# Shaping a minibinder against a bacterial PIN-family protein

The target is a bacterial protein of the PIN family, the putative toxin component of a toxin-antitoxin system. The binding site is a largely helical surface, where hydrophobic side chains lie among acidic and basic ones.

Target sequence: MKIVLDTNVLISSILIEGSITDIALTKAEKYHDILCSDKIYGELVKALMLPKFDKYISRYRRKKFMESFENRATFVKVEEVINACRDPKDNMFLELAVSAKADLIITGDKDLLELNPFRGTQIISPKEFIEQI

Starting design, an 86-residue minibinder: SAAEIVKRALDEVYEKVRELRDPELMEAWRAAREAEGAGRVEEAITRLKKLKRKLEVFVLEYGSKLAEKAVGIAQRAIEGAERQLQ

Structure prediction before any mutation:
């Protein structure tokens, strides 16, 4: 399946080994096609630069995660403009999903989950992804 | 034109990339320059995106203000070049 992961799911997977988000990312990497856009990639880098992570994730581990993620993700040119989210920064996940005809968006964000289904894309939690996909 | 936008961006970031002294950054720059010089505009944009992502990782690792400037130049050029190709 073609899958979009919320940046918070990706960051959580680094922070907590064995977490639901870590398991979801591992399953997505092993069995599915993870999608990304240049905008999402850049926002993920900005999020990982936040000082609050300095205590938990070394700069080396952040670098290795981003390199590995780029290596495994399929990058898609975003051709859609979407203004559906309460937080405008979250529109990028919908824009990628519609542009790529993604099957799933995986997120814990209630505001995104409430938009399920979105134009042929299912929006589900990491727990739902692990249990039902 | 999209080709001129990419050419100008690659010219502008060259010294910044060189000063960062990272072989992977320089290799990514050369790949974009080669595609641009051969007239392969869409490939040149793709390779410029790859250079930008490597620069973003460099910023993440080192906090480099020079690399941040290079990211900005590349991002604006990618946006402009893709607009020209619509």
């Amino acid at each position: 399946m073609k899958i979009v992961l919320d940046t918070n799911v990706l960051i959580s997977s680094i922070l907590i080994e064995g977490s639901i988000t870590d398991i979801a990312l591992t399953k997505a990497e092993k069995y599915h096609d993870i999608l990304c856009s240049d905008k999402i990639y850049g926002e993920l880098v900005k999020a990982l630069m936040l000082p609050k992570f300095d205590k938990y994730i070394s700069r080396y581990r952040r670098k290795k995660f981003m390199e590995s993620f780029e290596n495994r993700a399929t990058f898609v040119k975003v051709e859609e403009v979407i203004n559906a989210c309460r937080d405008p920064k979250d529109n990028m996940f919908l824009e990628l999903a519609v542009s790529a005809k993604a099957d799933l968006i995986i997120t814990g964000d209630k505001d995104l989950l409430e938009l399920n289904p979105f134009r042929g894309t299912q929006i589900i939690s990491p727990k739902e992804f692990i249990e039902q996909i | 034109s999209a080709a001129e936008i990419v050419k100008r961006a690659l010219d502008e970031v060259y010294e910044k990339v060189r000063e960062l002294r990272d072989p992977e950054l320089m290799e990514a720059w050369r790949a974009a320059r080669e595609a641009e010089g051969a007239g392969r505009v869409e490939e040149a944009i793709t390779r410029l995106k790859k250079l930008k992502r490597k620069l973003e990782v460099f910023v993440l690792e080192y906090g480099s203000k020079l690399a941040e400037k290079a990211v900005g130049i590349a991002q604006r050029a990618i946006e402009g070049a893709e607009r020209q190709l619509q």

The binder's third helix lies across the site, running from the target's acidic Asp38 and Glu70, past Val45, Leu48 and Met49, to the basic Arg59, Arg62 and Lys63. Every structure and effect described here is a computed prediction, untested by experiment. All substitutions are in the binder, and each candidate is compared with the current lead, initially the starting design.

## V57Y+E61L

The binder's Val57 and Glu61 both touch the target's Lys63, with Glu61 forming a salt bridge. What happens when they become tyrosine and leucine?

The candidate scores far below the starting design, and its position on the target is uncertain. Tyrosine may be too bulky at 57, but the two effects cannot be separated.

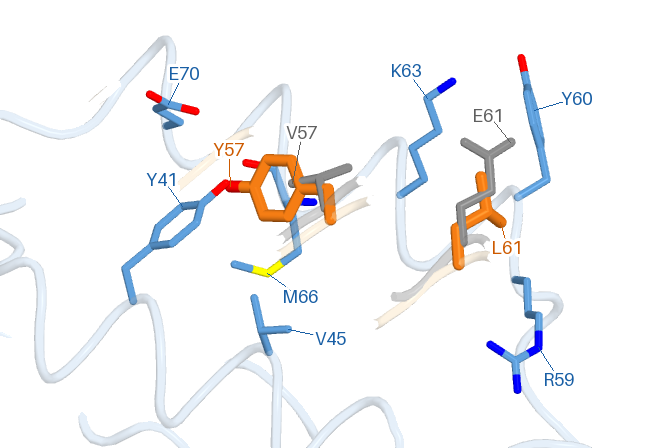
V57Y+E61L overlaid on the earlier pose near the target's Tyr41, Tyr60 and Lys63, with old side chains gray, new ones orange and target residues blue. Dashes in these pictures mark polar contacts in a single prediction; the discussion ignores those that don't recur across predictions.

## K49H+L60W

The binder's Lys49 rests against the target's Asp38. Leu60 nestles among the target's Leu48, Met49 and Arg62, its backbone hydrogen-bonded to Arg59. How do histidine at 49 and tryptophan at 60 compare?

Predicted binding is far weaker, and no reliable arrangement emerges. Tryptophan could overfill the leucine's space, while the mostly neutral histidine may suit Asp38 less well.

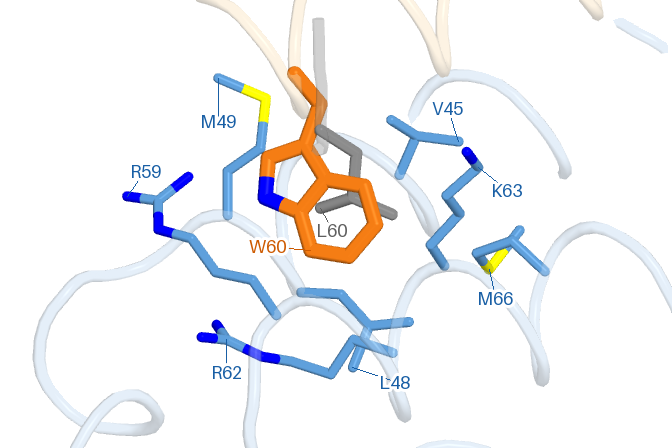
L60W beside the target's Leu48, Met49 and Arg62.

## R53E+V57A

The binder's Arg53 forms salt bridges with the target's Asp38 and Glu70 and lies against Tyr41 and Phe75. What follows from making it glutamate while trimming Val57, which touches the target's Lys63, to alanine?

The pair is predicted to destabilize the complex severely, leaving the binding mode unresolved. Placing a negative charge between acidic residues is a plausible cause, though alanine also removes packing surface.

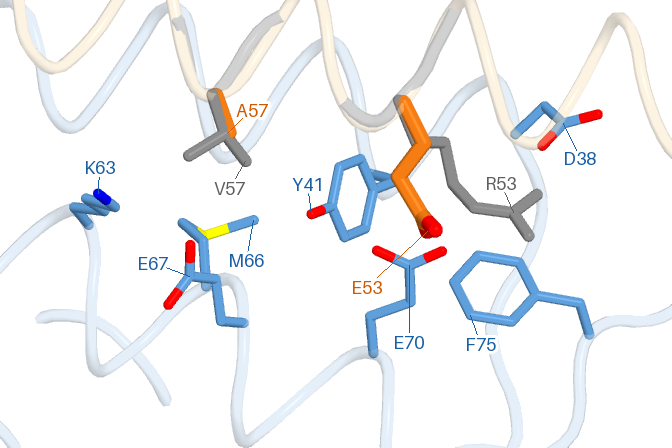
R53E+V57A overlaid on the earlier pose near the target's Asp38, Lys63 and Glu70.

## V57M

Methionine keeps the hydrophobic character of Val57, but is longer and more flexible. How does it fare against the target's Lys63?

It ranks far worse, with no dependable placement of the binder. This substitution stands alone, so hydrophobicity is evidently not enough at 57. The compact, branched shape of valine probably matters.

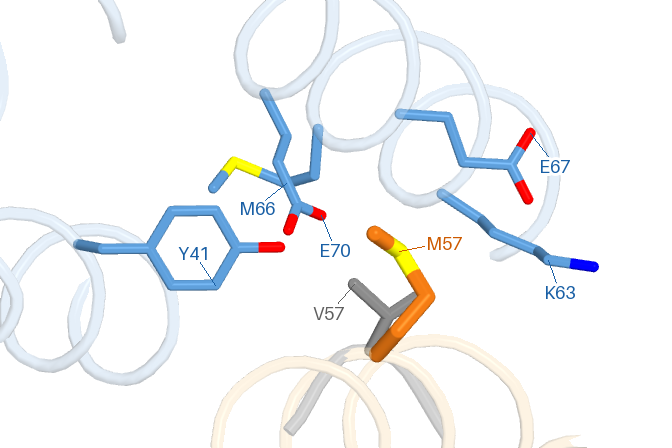
V57M near the target's Tyr41, Lys63 and Met66.

## K50M+E56D

The binder's Lys50 has no lasting contact with the target, while Glu56 leans on the target's Val45. What do methionine at 50 and the shorter aspartate at 56 bring?

This candidate scores below the current lead, and its docking is uncertain. Aspartate offers less carbon chain to Val45 and is less favorable in helices, although K50M may contribute too.

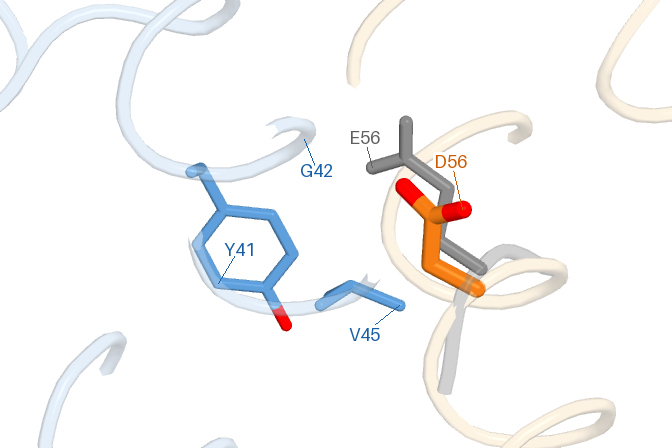
E56D beside the target's Tyr41, Gly42 and Val45.

## E61Y

The binder's Glu61 pairs its charge with the target's Lys63. What is the effect of trading that salt bridge for a tyrosine ring?

Predicted binding is far stronger, and this candidate becomes the current lead. Tyr61 lies against the target's Arg59, Tyr60 and Lys63, and the binder's Val57 now reaches the target's Tyr41 as well.

A flat ring can cover the carbon stems of arginine and lysine while its hydroxyl stays compatible with water. That broader contact likely outweighs an exposed salt bridge.

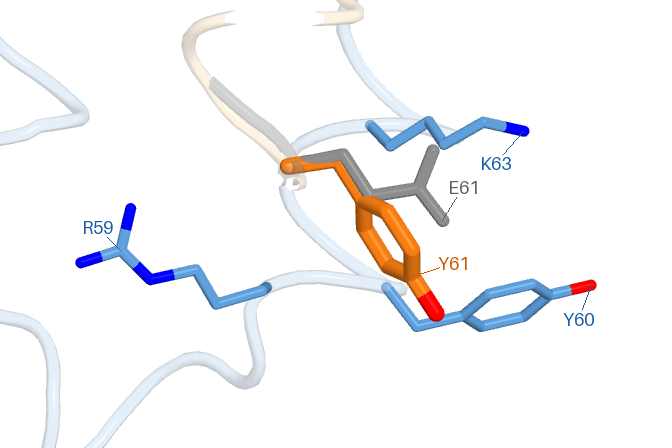
E61Y among the target's Arg59, Tyr60 and Lys63.

## K52Q+E56Q

The binder's Lys52 only grazes the target's Asp38, and Glu56 sits against Val45. How does the design respond when both become neutral glutamine?

It ranks better, and both substitutions join Tyr61 in the current lead. Gln52 makes no persistent target contact, and Gln56 still touches Val45, so the contacts do not explain the gain. Removing a charge beside a hydrophobic residue while keeping side-chain length may help, but neither substitution is tested alone.

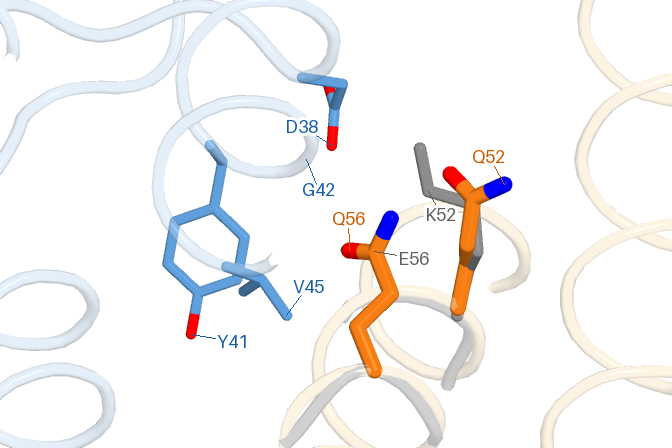
K52Q+E56Q near the target's Asp38, Gly42 and Val45.

## K50P+Q56V

Here Lys50, which has no steady partner on the target, becomes proline, and Gln56, which touches the target's Val45, becomes valine. Where does this pair rank?

It ranks far worse, and the binder cannot be placed with confidence. Proline lacks the backbone hydrogen that a helix needs and may distort the main binding helix. The result therefore says little about valine itself.

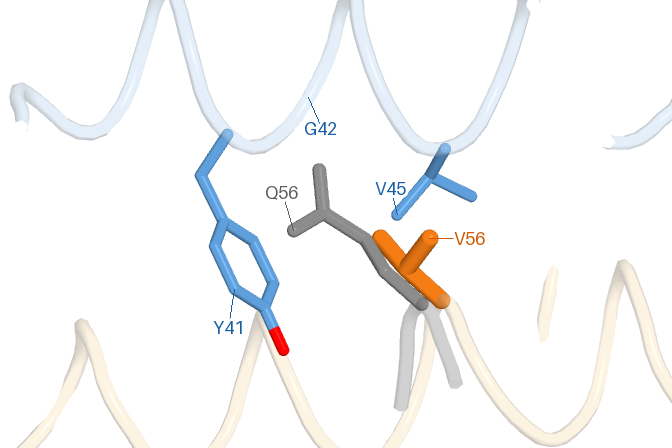
Q56V overlaid on the earlier pose beside the target's Tyr41, Gly42 and Val45.

## T46E+Y61E

The binder's Thr46 makes no regular target contact, whereas Tyr61 covers the target's Arg59, Tyr60 and Lys63. What if both become glutamate?

The change is predicted to be strongly deleterious. Glu46 gains no partner, and Glu61 restores the salt bridge to Lys63 but loses Arg59 and Tyr60. This mirrors E61Y, suggesting that the ring's coverage is worth more than the charge pair.

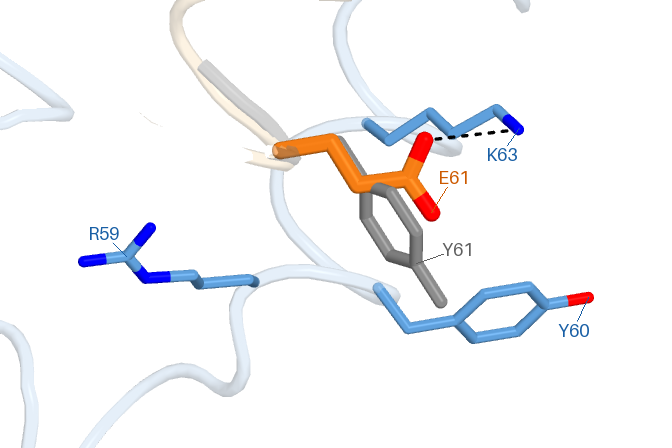
Y61E near the target's Arg59, Tyr60 and Lys63.

## V57S+L60F

The binder's Val57 contacts the target's Tyr41 and Lys63, and Leu60 contacts Leu48, Met49 and Arg62. How do serine at 57 and phenylalanine at 60 affect the fit?

The candidate falls far below the current lead in score, without a trustworthy binding geometry. Serine gives up hydrophobic surface, and a rigid ring may fit poorly where leucine sat. Either could be responsible.

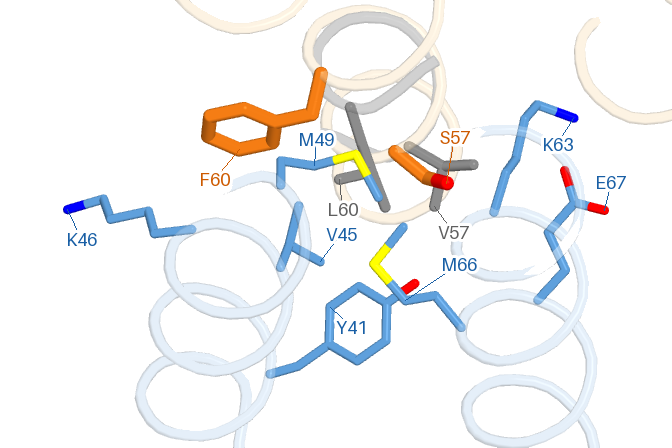
V57S+L60F near the target's Tyr41, Met49 and Lys63.

## L60M+Y61W

Together, the binder's Leu60 and Tyr61 span the target's surface from Leu48 and Met49 to Lys63. What comes of using their chemical relatives, methionine and tryptophan?

Predicted binding is much weaker, and the structure of the complex is left in doubt. Keeping an aliphatic chain next to an aromatic ring is not sufficient, which suggests that exact shape matters at one or both positions.

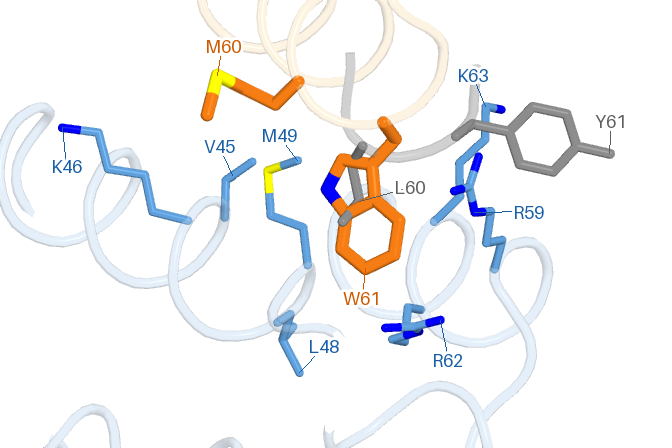
L60M+Y61W beside the target's Met49, Arg59 and Lys63.

## K50R+Y62W

Neither Lys50 nor Tyr62 of the binder holds a steady contact with the target. What do arginine and tryptophan do in their places?

The pair is predicted to be neutral, and the current lead is retained. Neither new side chain engages the target, which probably explains the tolerance. Elsewhere, the binder's Glu24 comes near the target's like-charged Glu67, with no evident net cost.

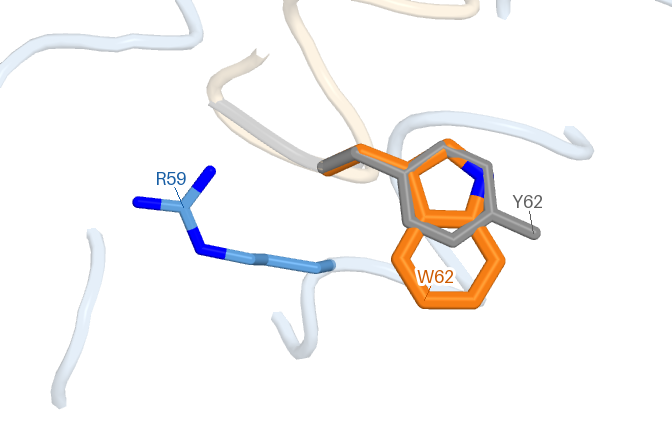
Y62W with the target's Arg59.

## Q56L+L60E

The binder's Gln56 touches the target's Val45, and Leu60 sits among Leu48, Met49 and Arg62. What happens with a hydrophobic leucine at 56 and a charged glutamate at 60?

This combination is predicted to destabilize the complex greatly. Leu56 only brushes the target's Gly42 and Val45, while Glu60 meets Val45, Lys46 and Met49, giving up Leu48 and Arg62. The target's Met49 loses the binder's Val59 but gains Tyr61, and the binder's Lys50 forms a salt bridge with the target's Glu70.

These new contacts apparently cannot offset the lost packing and a charge placed against hydrophobic surface.

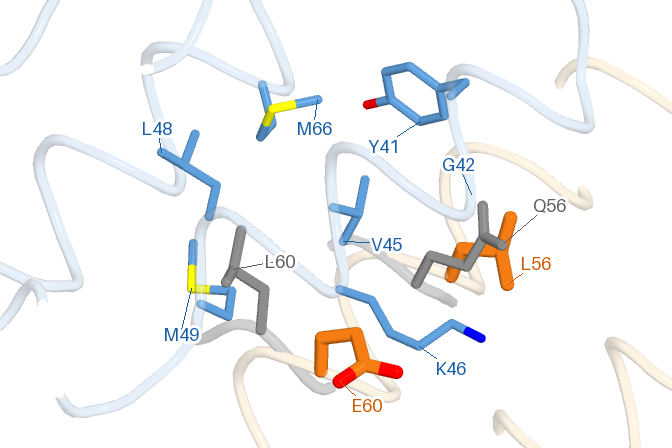
Q56L+L60E near the target's Val45, Lys46 and Met49.

## R53Y

The binder's Arg53 bridges the target's Asp38 and Glu70 while touching the rings of Tyr41 and Phe75. How does a tyrosine do in this mixed setting?

It scores far below the current lead, and no clear binding mode is found. This single substitution shows that arginine itself matters, probably because it combines long reach with a positive charge that tyrosine lacks.

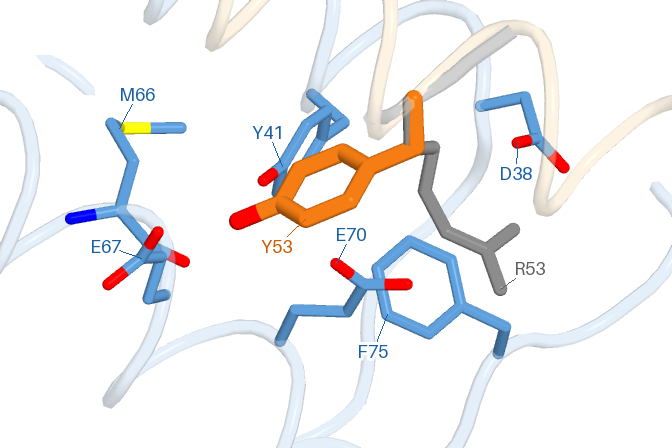
R53Y overlaid on the earlier pose among the target's Asp38, Tyr41, Glu70 and Phe75.

## L60K+Y61I

The binder's Leu60, against the target's Leu48, Met49 and Arg62, becomes lysine. Tyr61, against the target's Arg59, Tyr60 and Lys63, becomes isoleucine. What is the combined effect?

The candidate ranks much worse, and its placement is unreliable. Lysine would bring positive charge to a hydrophobic patch bordered by arginines, and isoleucine lacks the ring's broad face. Both may contribute.

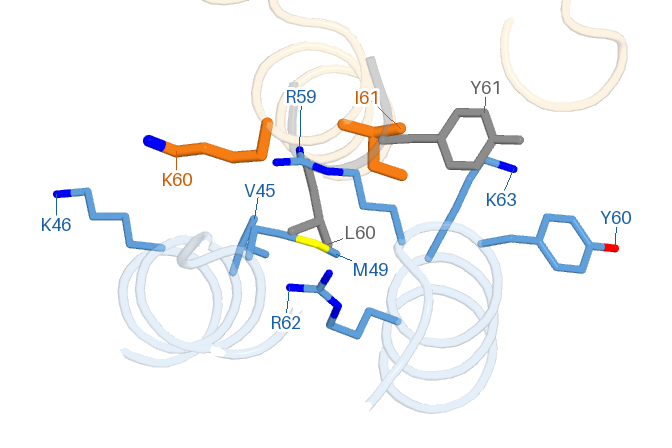
L60K+Y61I near the target's Met49, Arg59 and Arg62.

## R53L+L60F

The binder's Arg53 pairs with the target's Asp38 and Glu70, and Leu60 contacts Leu48, Met49 and Arg62. How does the interface respond to leucine at 53 and phenylalanine at 60?

Predicted binding is far weaker, and the binder shifts. Leu53 lies against the target's Tyr41, Gly42 and Val45, without the salt bridges. Phe60 touches Met49, Arg59 and Arg62 and makes a backbone hydrogen bond to Arg59, but misses Leu48.

The binder's Lys54 and Val57 pick up the target's Glu70 and Met66, respectively, while its Lys49, Gln56 and Val59 lose their partners. Altering both positions seems to pull the helix into a poorer fit.

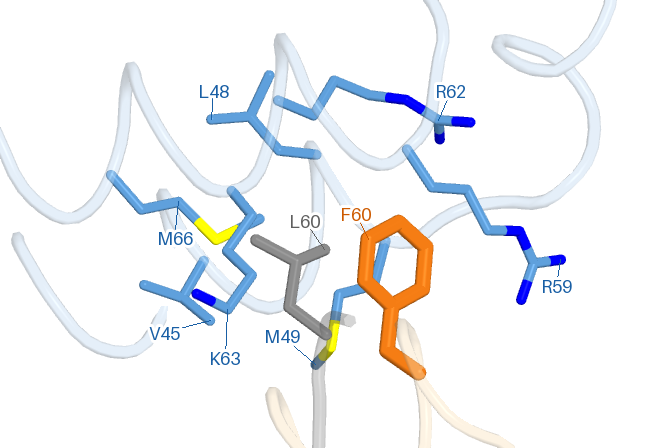
L60F beside the target's Met49, Arg59 and Arg62.

## What the predictions favor

The best design carries K52Q+E56Q+E61Y. It scores far above the starting design and has a confidently predicted interface.

Final sequence: SAAEIVKRALDEVYEKVRELRDPELMEAWRAAREAEGAGRVEEAITRLKKLQRKLQVFVLYYGSKLAEKAVGIAQRAIEGAERQLQ

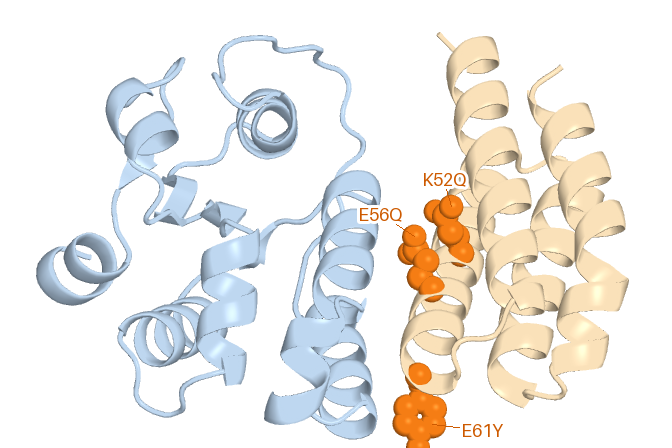
The final complex, with the target pale blue, the binder pale orange and the side chains that differ from the start as orange spheres.

The predictions favor a binder whose third helix matches each part of the site in turn. Arg53 supplies a long, positive side chain for the target's Asp38 and Glu70, supported by Lys49 beside Asp38. In the middle, compact Val57 suits the target's Tyr41 and Lys63, and Gln56 rests on Val45, though its benefit is seen only together with Gln52.

Leu60 fits the target's Leu48, Met49 and Arg62, with Val59 also touching Met49. Every candidate replacing Leu60 ranks far worse, although each carries a second substitution. Tyr61 gives the clearest gain, apparently by laying a ring across the target's Arg59, Tyr60 and Lys63. On the binder's fourth helix, Glu82 adds a contact with the target's Lys77, of untested importance.

The predictions argue against removing the positive charge at 53, changing the size of Val57, putting charge or extra bulk at 60, and introducing proline into the binding helix. At 61, this target appears to prefer the broad contact of tyrosine to a salt bridge.